Nanobody design against a helix-turn-helix regulator

The target is a helix-turn-helix transcriptional regulator from Candidatus Saccharibacteria.

Target sequence: MTRTAHKRSACPISYSLDLFGDKWTLLIMRDVLLFGRCYFREFARDERIASNILADRLARLESAGLLDKQRDPLQGNQYIYSPTDSSWQLLPLLVELLFWGACADPHAAVSDDYRTTIAQEKDLLKQEIMLAAKTGTFVDYYHNTMGIQG

Starting nanobody, numbered sequentially along the chain: QVQLQESGGGLVQPGGSLRLSCAASGDTGSLVTMGWYRQAPGHQRELVAVKFALLFILYTESVKGRFTISRDNARKMVYLQMNSLKPEDTAVYYCNAGSLSFRGGRLDVYEYWGQGTQVTVSS

Modelled complex:
């Protein structure tokens, strides 16, 4: 097929898919923003991502200004990946994806009480998750409200 | 702005009980968390318990099973029932509340603090 020099459409969702339109990139952002993970070895561990793909996705996120990469001052042979102001703008999106998946998949690892809370108190629950993420308490929040895997 | 006022501190013998109360006033509609921290002389302020507006509660390990936090969202009150008190629970207890702002693409956390109430556990 002859490739034209192109932008795809001017649709903002199309732009977002150029960065996030794969299986792993938003899960890396989940690991950083919700679970407070910051080391290469921690990212997407249960998703069977190949190391070269993970390295490529982290580099793309850094180039997009969604992660800062710094040498670990305590262990100089590894890097710490940190969120930026721009990456925190994604947190509401991740929470809505979580809610949709929790309600759409009957086998999702969430309780029926949690699904009921999403249906009845969505805006407040979203604020709670975002506060827990920003303050570093989401892992405890998750284990105590959703009761499933971290 | 949110103002927090604690009450219920005092002197109690080991094994005794106290109930702390905290009232929030002002712009309280945005509060997501209310809870309690404590600070003993020469120590950093530490979390005791926090209650989110829905169901989530977090306790520091040393108080689990002895302290119970409860929250009245409608009245903007939080309570700490402290049972089986020990001398190491002696501290100034501070009411704390948290809110979240997502404005202009920025996610900001705001914290509010009371002035503290003294709890002393001694024979």
């Amino acid at each position: 097929m002859t490739r034209t020099a192109h932008k795809r459409s001017a649709c903002p969702i199309s732009y977002s898919l150029d960065l996030f339109g794969d299986k792993w990139t938003l899960l890396i952002m989940r690991d950083v923003l919700l679970f407070g993970r910051c080391y290469f070895r921690e990212f997407a561990r249960d998703e069977r991502i190949a190391s070269n793909i993970l390295a490529d996705r982290l580099a793309r996120l850094e180039s997009a200004g969604l992660l800062d990469k710094q040498r670990d001052p305590l262990q100089g042979n590894q890097y710490i990946y940190s969120p930026t102001d721009s990456s925190w703008q994604l947190l509401p999106l991740l929470v809505e994806l979580l809610f949709w998946g929790a309600c759409a998949d009957p086998h999702a690892a969430v309780s029926d009480d949690y699904r009921t809370t999403i249906a009845q108190e969505k805006d407040l629950l979203k604020q709670e998750i975002m506060l827990a993420a920003k303050t570093g308490t989401f892992v405890d929040y998750y284990h105590n409200t959703m009761g499933i895997q971290g | 702005q949110v103002q927090l006022q604690e009450s219920g501190g005092g002197l109690v013998q080991p094994g005794g009980s106290l109930r702390l109360s905290c009232a929030a006033s002002g712009d309280t509609g945005s509060l997501v968390t209310m809870g309690w921290y404590r600070q003993a002389p020469g120590h950093q302020r530490e979390l005791v318990a926090v209650k989110f507006a829905l169901l989530f509660i977090l306790y520091t390990e040393s108080v689990k099973g002895r302290f119970t936090i409860s929250r009245d969202n409608a009245r903007k009150m939080v309570y700490l029932q402290m049972n089986s008190l020990k001398p190491e629970d002696t501290a100034v207890y501070y009411c704390n509340a948290g809110s979240l702002s997502f404005r202009g693409g920025r996610l900001d956390v705001y914290e509010y603090w009371g002035q503290g109430t003294q709890v002393t556990v001694s024979s």

Every structure and outcome here is a computer prediction, with no laboratory measurement behind it.

1. What does F56L do to the nanobody? Its F56, in CDR2, rests against target D140, Y141, N144 and T145. Result: Predicted binding is greatly reduced, and no reliable complex emerges. Leucine probably covers too little of this broad patch.

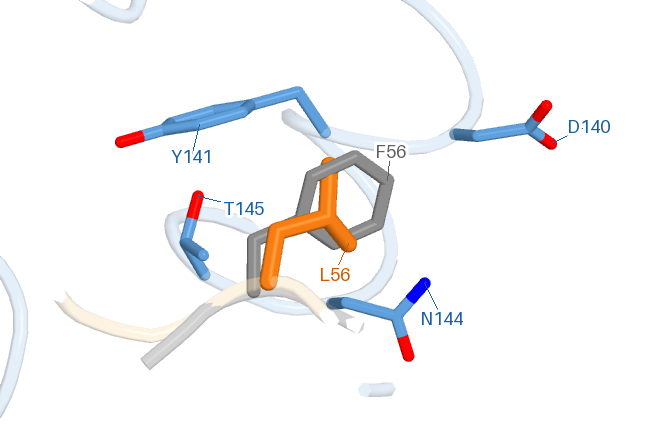
F56L near target D140, Y141, N144 and T145, with the old side chain gray, the new one orange and target residues blue. These views use one predicted model apiece and draw its polar contacts as dashes; a bond that most other predictions lack is treated as absent in the text.

2. How does F52H + L58Y fare? In CDR2, F52 contacts target E128, A132 and Y141, while L58 grazes T137 and D140. Result: The pair is expected to reduce affinity sharply, leaving the binding geometry uncertain. Both replacements add polarity, but either could be responsible.

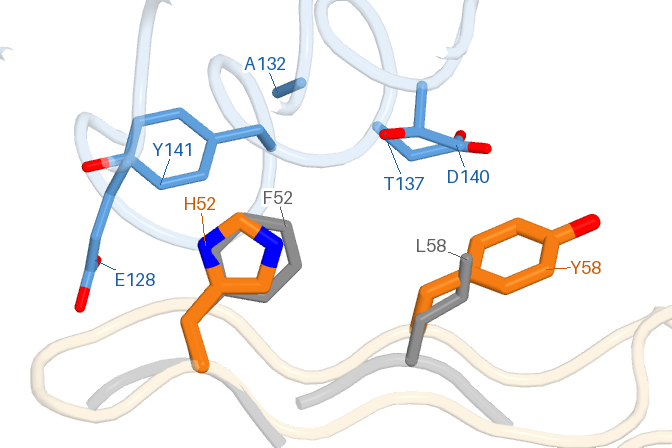
F52H + L58Y near target E128, A132, T137, D140 and Y141.

3. What follows from L54V + G98L? L54 in CDR2 touches target E121, L124, L125 and E128, while G98 in CDR3 has no lasting contact. Result: Predicted binding is improved, making this the best design so far. L98 reaches target L131, and the backbones of nanobody L55 and F56 join that of residue 54 in hydrogen bonding to E128. Added nonpolar contact and a better-seated CDR2 may both contribute.

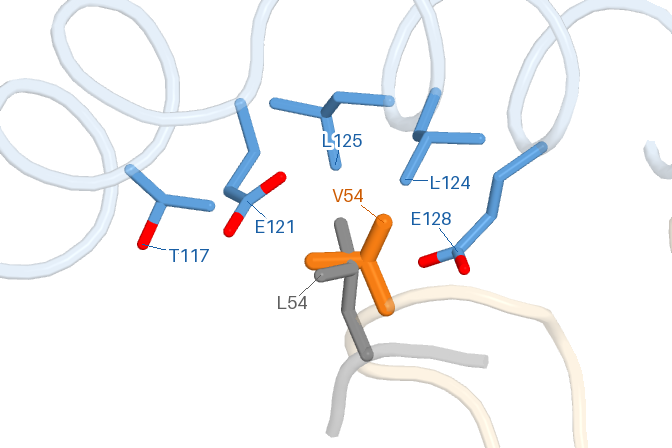
L54V near target T117, E121, L124, L125 and E128.

4. What about L98F, at the leucine now touching target L131? Result: This variant is expected to reduce affinity and is dropped. F98 still meets L131, but nanobody F52 loses target A132, so the larger ring may disturb nearby packing.

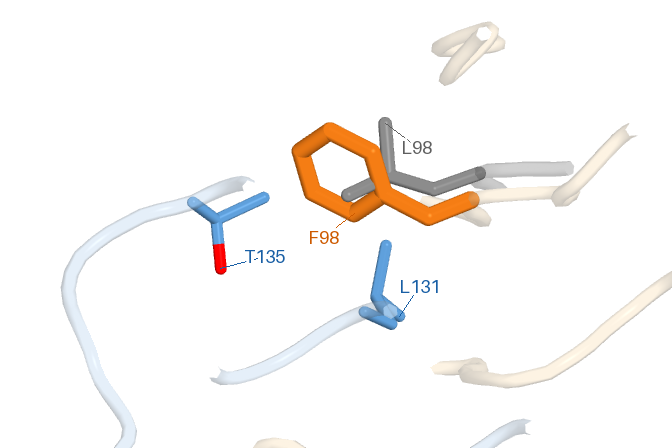
L98F near target L131 and T135.

5. What does L55Y + F102W do? L55 in CDR2 lies against target Y114, T117, L125 and T145, and F102 in CDR3 against Q89 and P92. Result: Predicted binding is essentially unchanged, so the pair is not kept. Y55 hydrogen bonds to target T117 and the D113 backbone but loses L125, while W102 adds W88 and M130. Gains and losses may cancel.

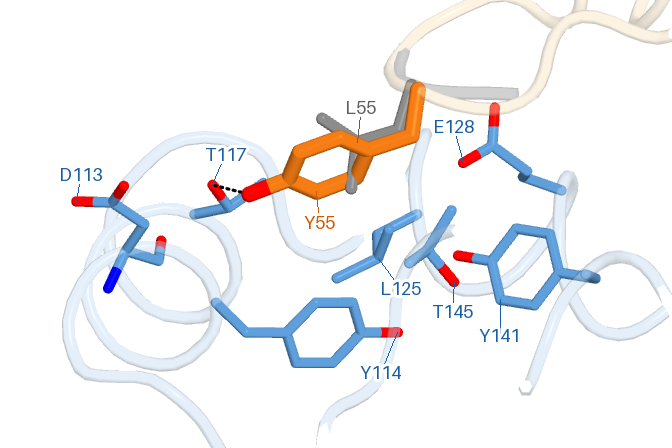
L55Y near target D113, Y114, T117, L125, E128, Y141 and T145.

6. How does F102W fare alone, beside target Q89 and P92? Result: It is expected to enhance affinity and is carried forward. W102 keeps both partners, while nanobody R106 gains target D85 and nanobody L107 trades target W88 for M130. The larger ring may settle CDR3 more snugly, a benefit that L55Y apparently offset in variant 5.

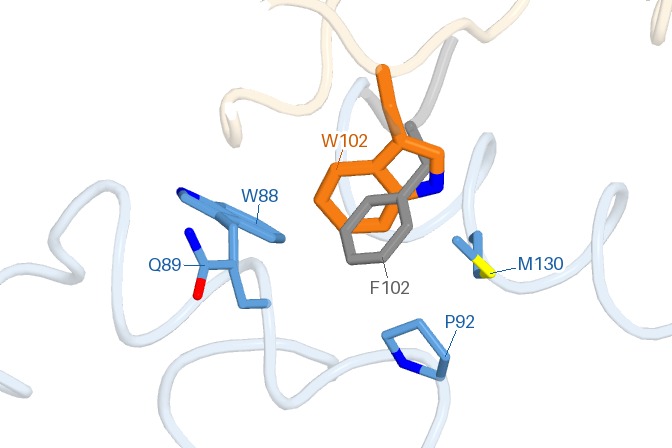
F102W near target W88, Q89, P92 and M130.

7. What comes of G29F + T33S in CDR1? G29 has no persistent target partner, and T33 touches target L131. Result: Predicted binding stays about the same, and the pair is set aside. F29 finds no steady partner and S33 only brushes L131, suggesting that neither position contributes much.

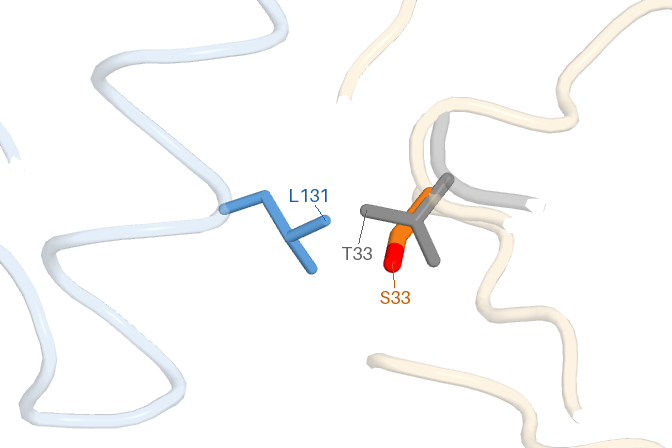
T33S near target L131.

8. What happens with L100H? This CDR3 leucine sits against target M130 and L131. Result: Predicted binding is much reduced, and the model cannot place the nanobody with confidence. Polar histidine is probably a poor match for these two greasy side chains.

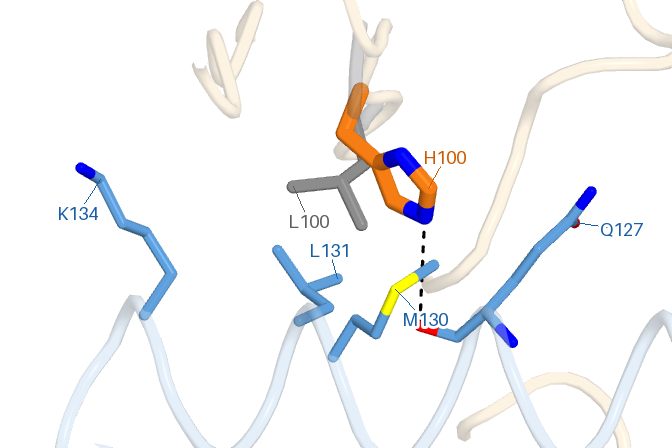
L100H near target Q127, M130, L131 and K134.

9. What is the effect of F52I? F52 now contacts target E128, L131 and A132. Result: A large reduction in affinity is expected, with no dependable complex to inspect. Isoleucine is also nonpolar, so its branched shape may be the problem where a flat ring fitted.

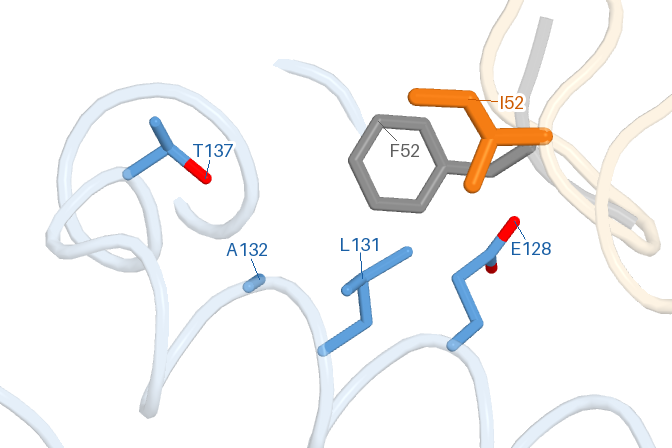
F52I near target E128, L131, A132 and T137.

10. How does L55F + R106D perform? L55 touches target Y114, T117, L125 and T145, and R106 in CDR3 lies against D85. Result: Predicted binding is reduced. F55 keeps those partners, but nanobody F56 loses its backbone hydrogen bond to target E128, and D106 puts a negative charge beside D85. Either the shift or the repulsion could be responsible.

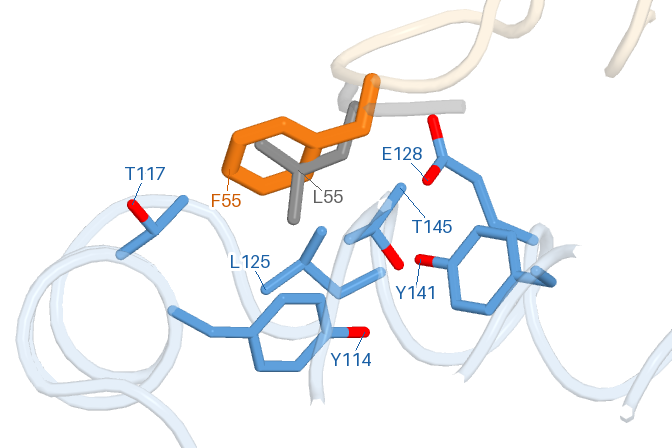
L55F near target Y114, T117, L125, E128, Y141 and T145.

11. What does V32N + F56I bring? V32 in CDR1 contacts target Q127 and L131, while F56 covers D140, Y141, N144 and T145. Result: The variant is expected to reduce affinity greatly and yields no trustworthy binding geometry. Losing the ring could suffice, as in variant 1, though polar asparagine beside L131 may also cost something.

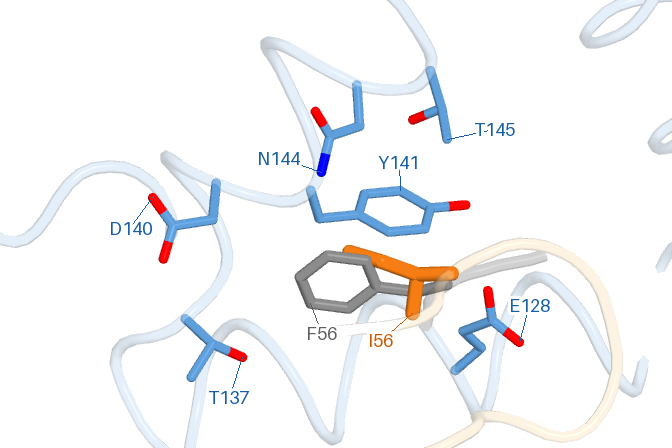
F56I near target E128, T137, D140, Y141, N144 and T145.

12. What about L55M + R106Y? Again, L55 touches target Y114, T117, L125 and T145, and R106 touches D85. Result: Predicted binding is reduced. M55 loses T117, and Y106 meets D85 without a complementary charge. Nanobody F56 loses its hydrogen bond to target E128, as in every variant that changes L55, hinting that leucine helps position the loop.

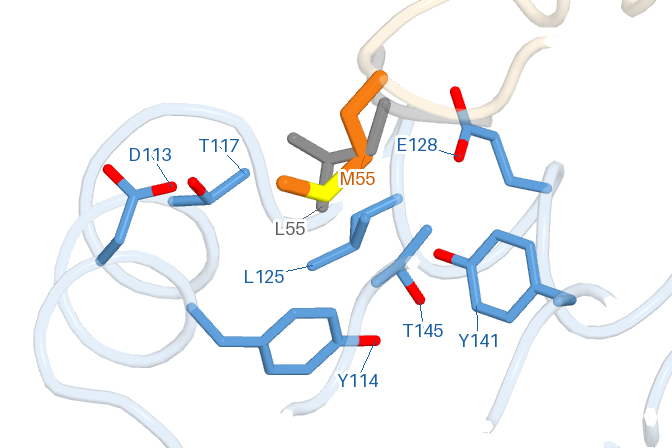
L55M near target D113, Y114, T117, L125, E128, Y141 and T145.

13. What follows from T33S + F52G? T33 touches target L131, and F52 touches E128, L131 and A132. Result: Predicted binding is improved, and this becomes the best design so far. Both new residues make little contact, but nanobody F56 leaves target D140 and N144 to lie against E128, I129, A132, F138, Y141 and M146. Glycine probably frees room for that ring to enter a more hydrophobic site. T33S showed no benefit in variant 7, though neither replacement is tested alone.

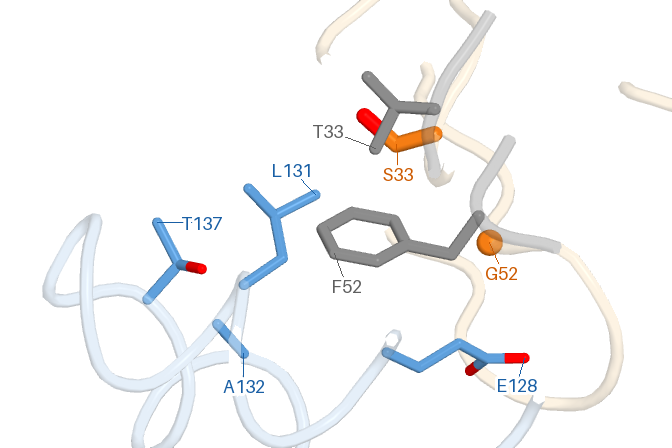
T33S + F52G near target E128, L131, A132 and T137.

14. What does G52D + F56V do? G52 skims target E128, while F56 occupies its new site around I129 and F138. Result: The pair is expected to reduce affinity. V56 retains only E128 and Y141, and D52 brings a like charge close to E128. Lost packing and repulsion are both plausible causes.

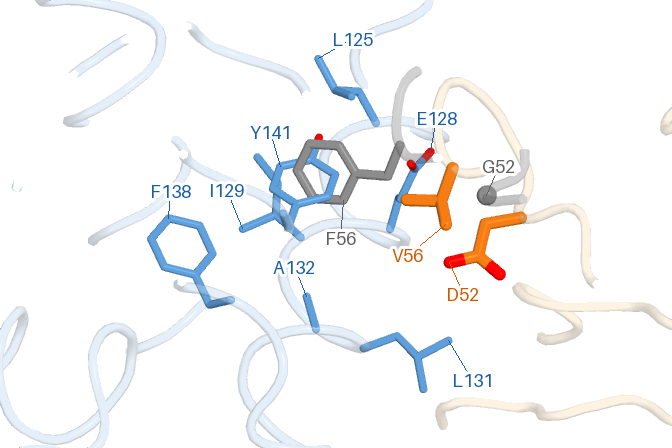
G52D + F56V near target L125, E128, I129, L131, A132, F138 and Y141.

15. How does G52V fare, where glycine only grazes target E128? Result: Predicted binding is reduced. V52 presses against E128, while nanobody V32 and V54 lose their packing against it and F56 regains target N144. Even an uncharged side chain here seems to disturb the arrangement that glycine allows.

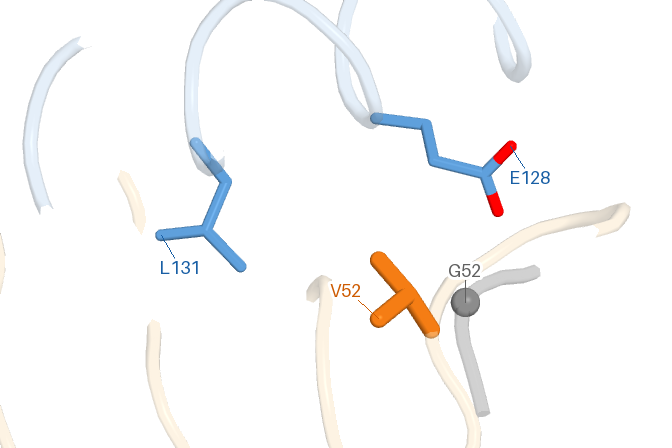
G52V near target E128 and L131.

16. What comes of A53L + L107V? A53 in CDR2 touches target L124, and L107 in CDR3 touches M130; their backbones hydrogen bond to E128 and K134, respectively. Result: This variant is expected to reduce affinity. Both bonds survive, and L53 and V107 add packing against target Q127 and K134, respectively. However, nanobody V32 and V54 lose packing against E128, and V54 against T117. The contacts do not clearly explain the outcome.

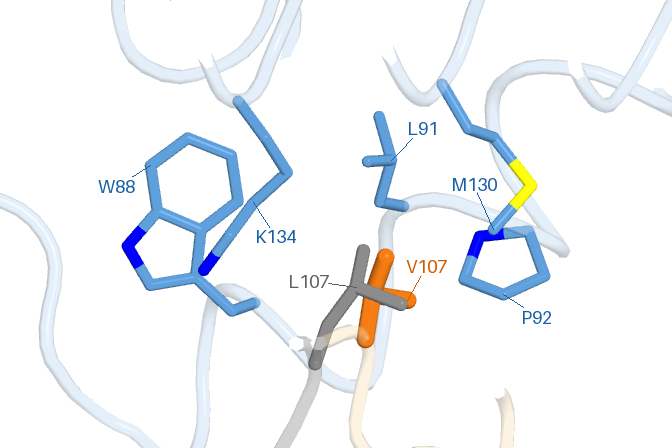
L107V near target W88, L91, P92, M130 and K134.

The best design overall is variant 13, carrying T33S + F52G + L54V + G98L + F102W. Its predicted binding is greatly improved over the start, and its interface is modelled with confidence.

Final sequence: QVQLQESGGGLVQPGGSLRLSCAASGDTGSLVSMGWYRQAPGHQRELVAVKGAVLFILYTESVKGRFTISRDNARKMVYLQMNSLKPEDTAVYYCNALSLSWRGGRLDVYEYWGQGTQVTVSS

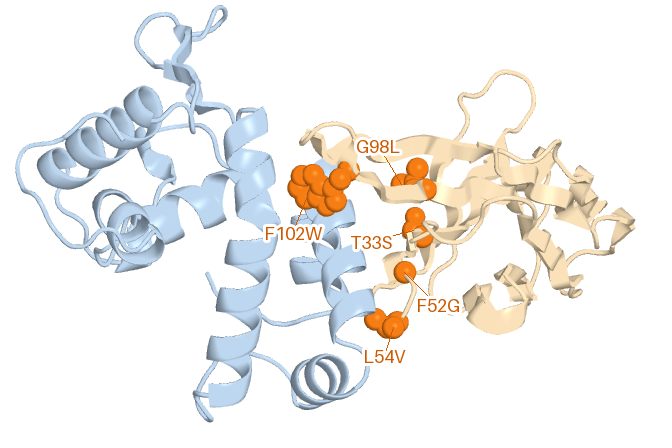
The final complex, with the target pale blue, the nanobody pale orange and side chains that differ from the start as orange spheres.

What does this target want from a binder? The predictions favor a CDR2 whose backbone at positions 53 to 56 hydrogen bonds to target E128. They favor aromatic F56 against target I129, A132, F138, Y141 and M146, with glycine at 52 apparently making room. Nanobody V54 and L55 cover the area around target L125, and L58 lies against D140, Y141 and N144.

Around target M130 and L131, the predictions favor aliphatic side chains, supplied by nanobody V32, L98, L100, L107 and V109. They also favor tryptophan at 102 against target Q89 and P92. Arginine at 106 plausibly suits target D85, although it is only ever replaced alongside L55.

The predictions disfavor an aliphatic residue at 56, valine or isoleucine at 52, phenylalanine at 98 and histidine at 100. On the weaker evidence of paired replacements, they also argue against changing L55 or placing acidic side chains beside target D85 and E128.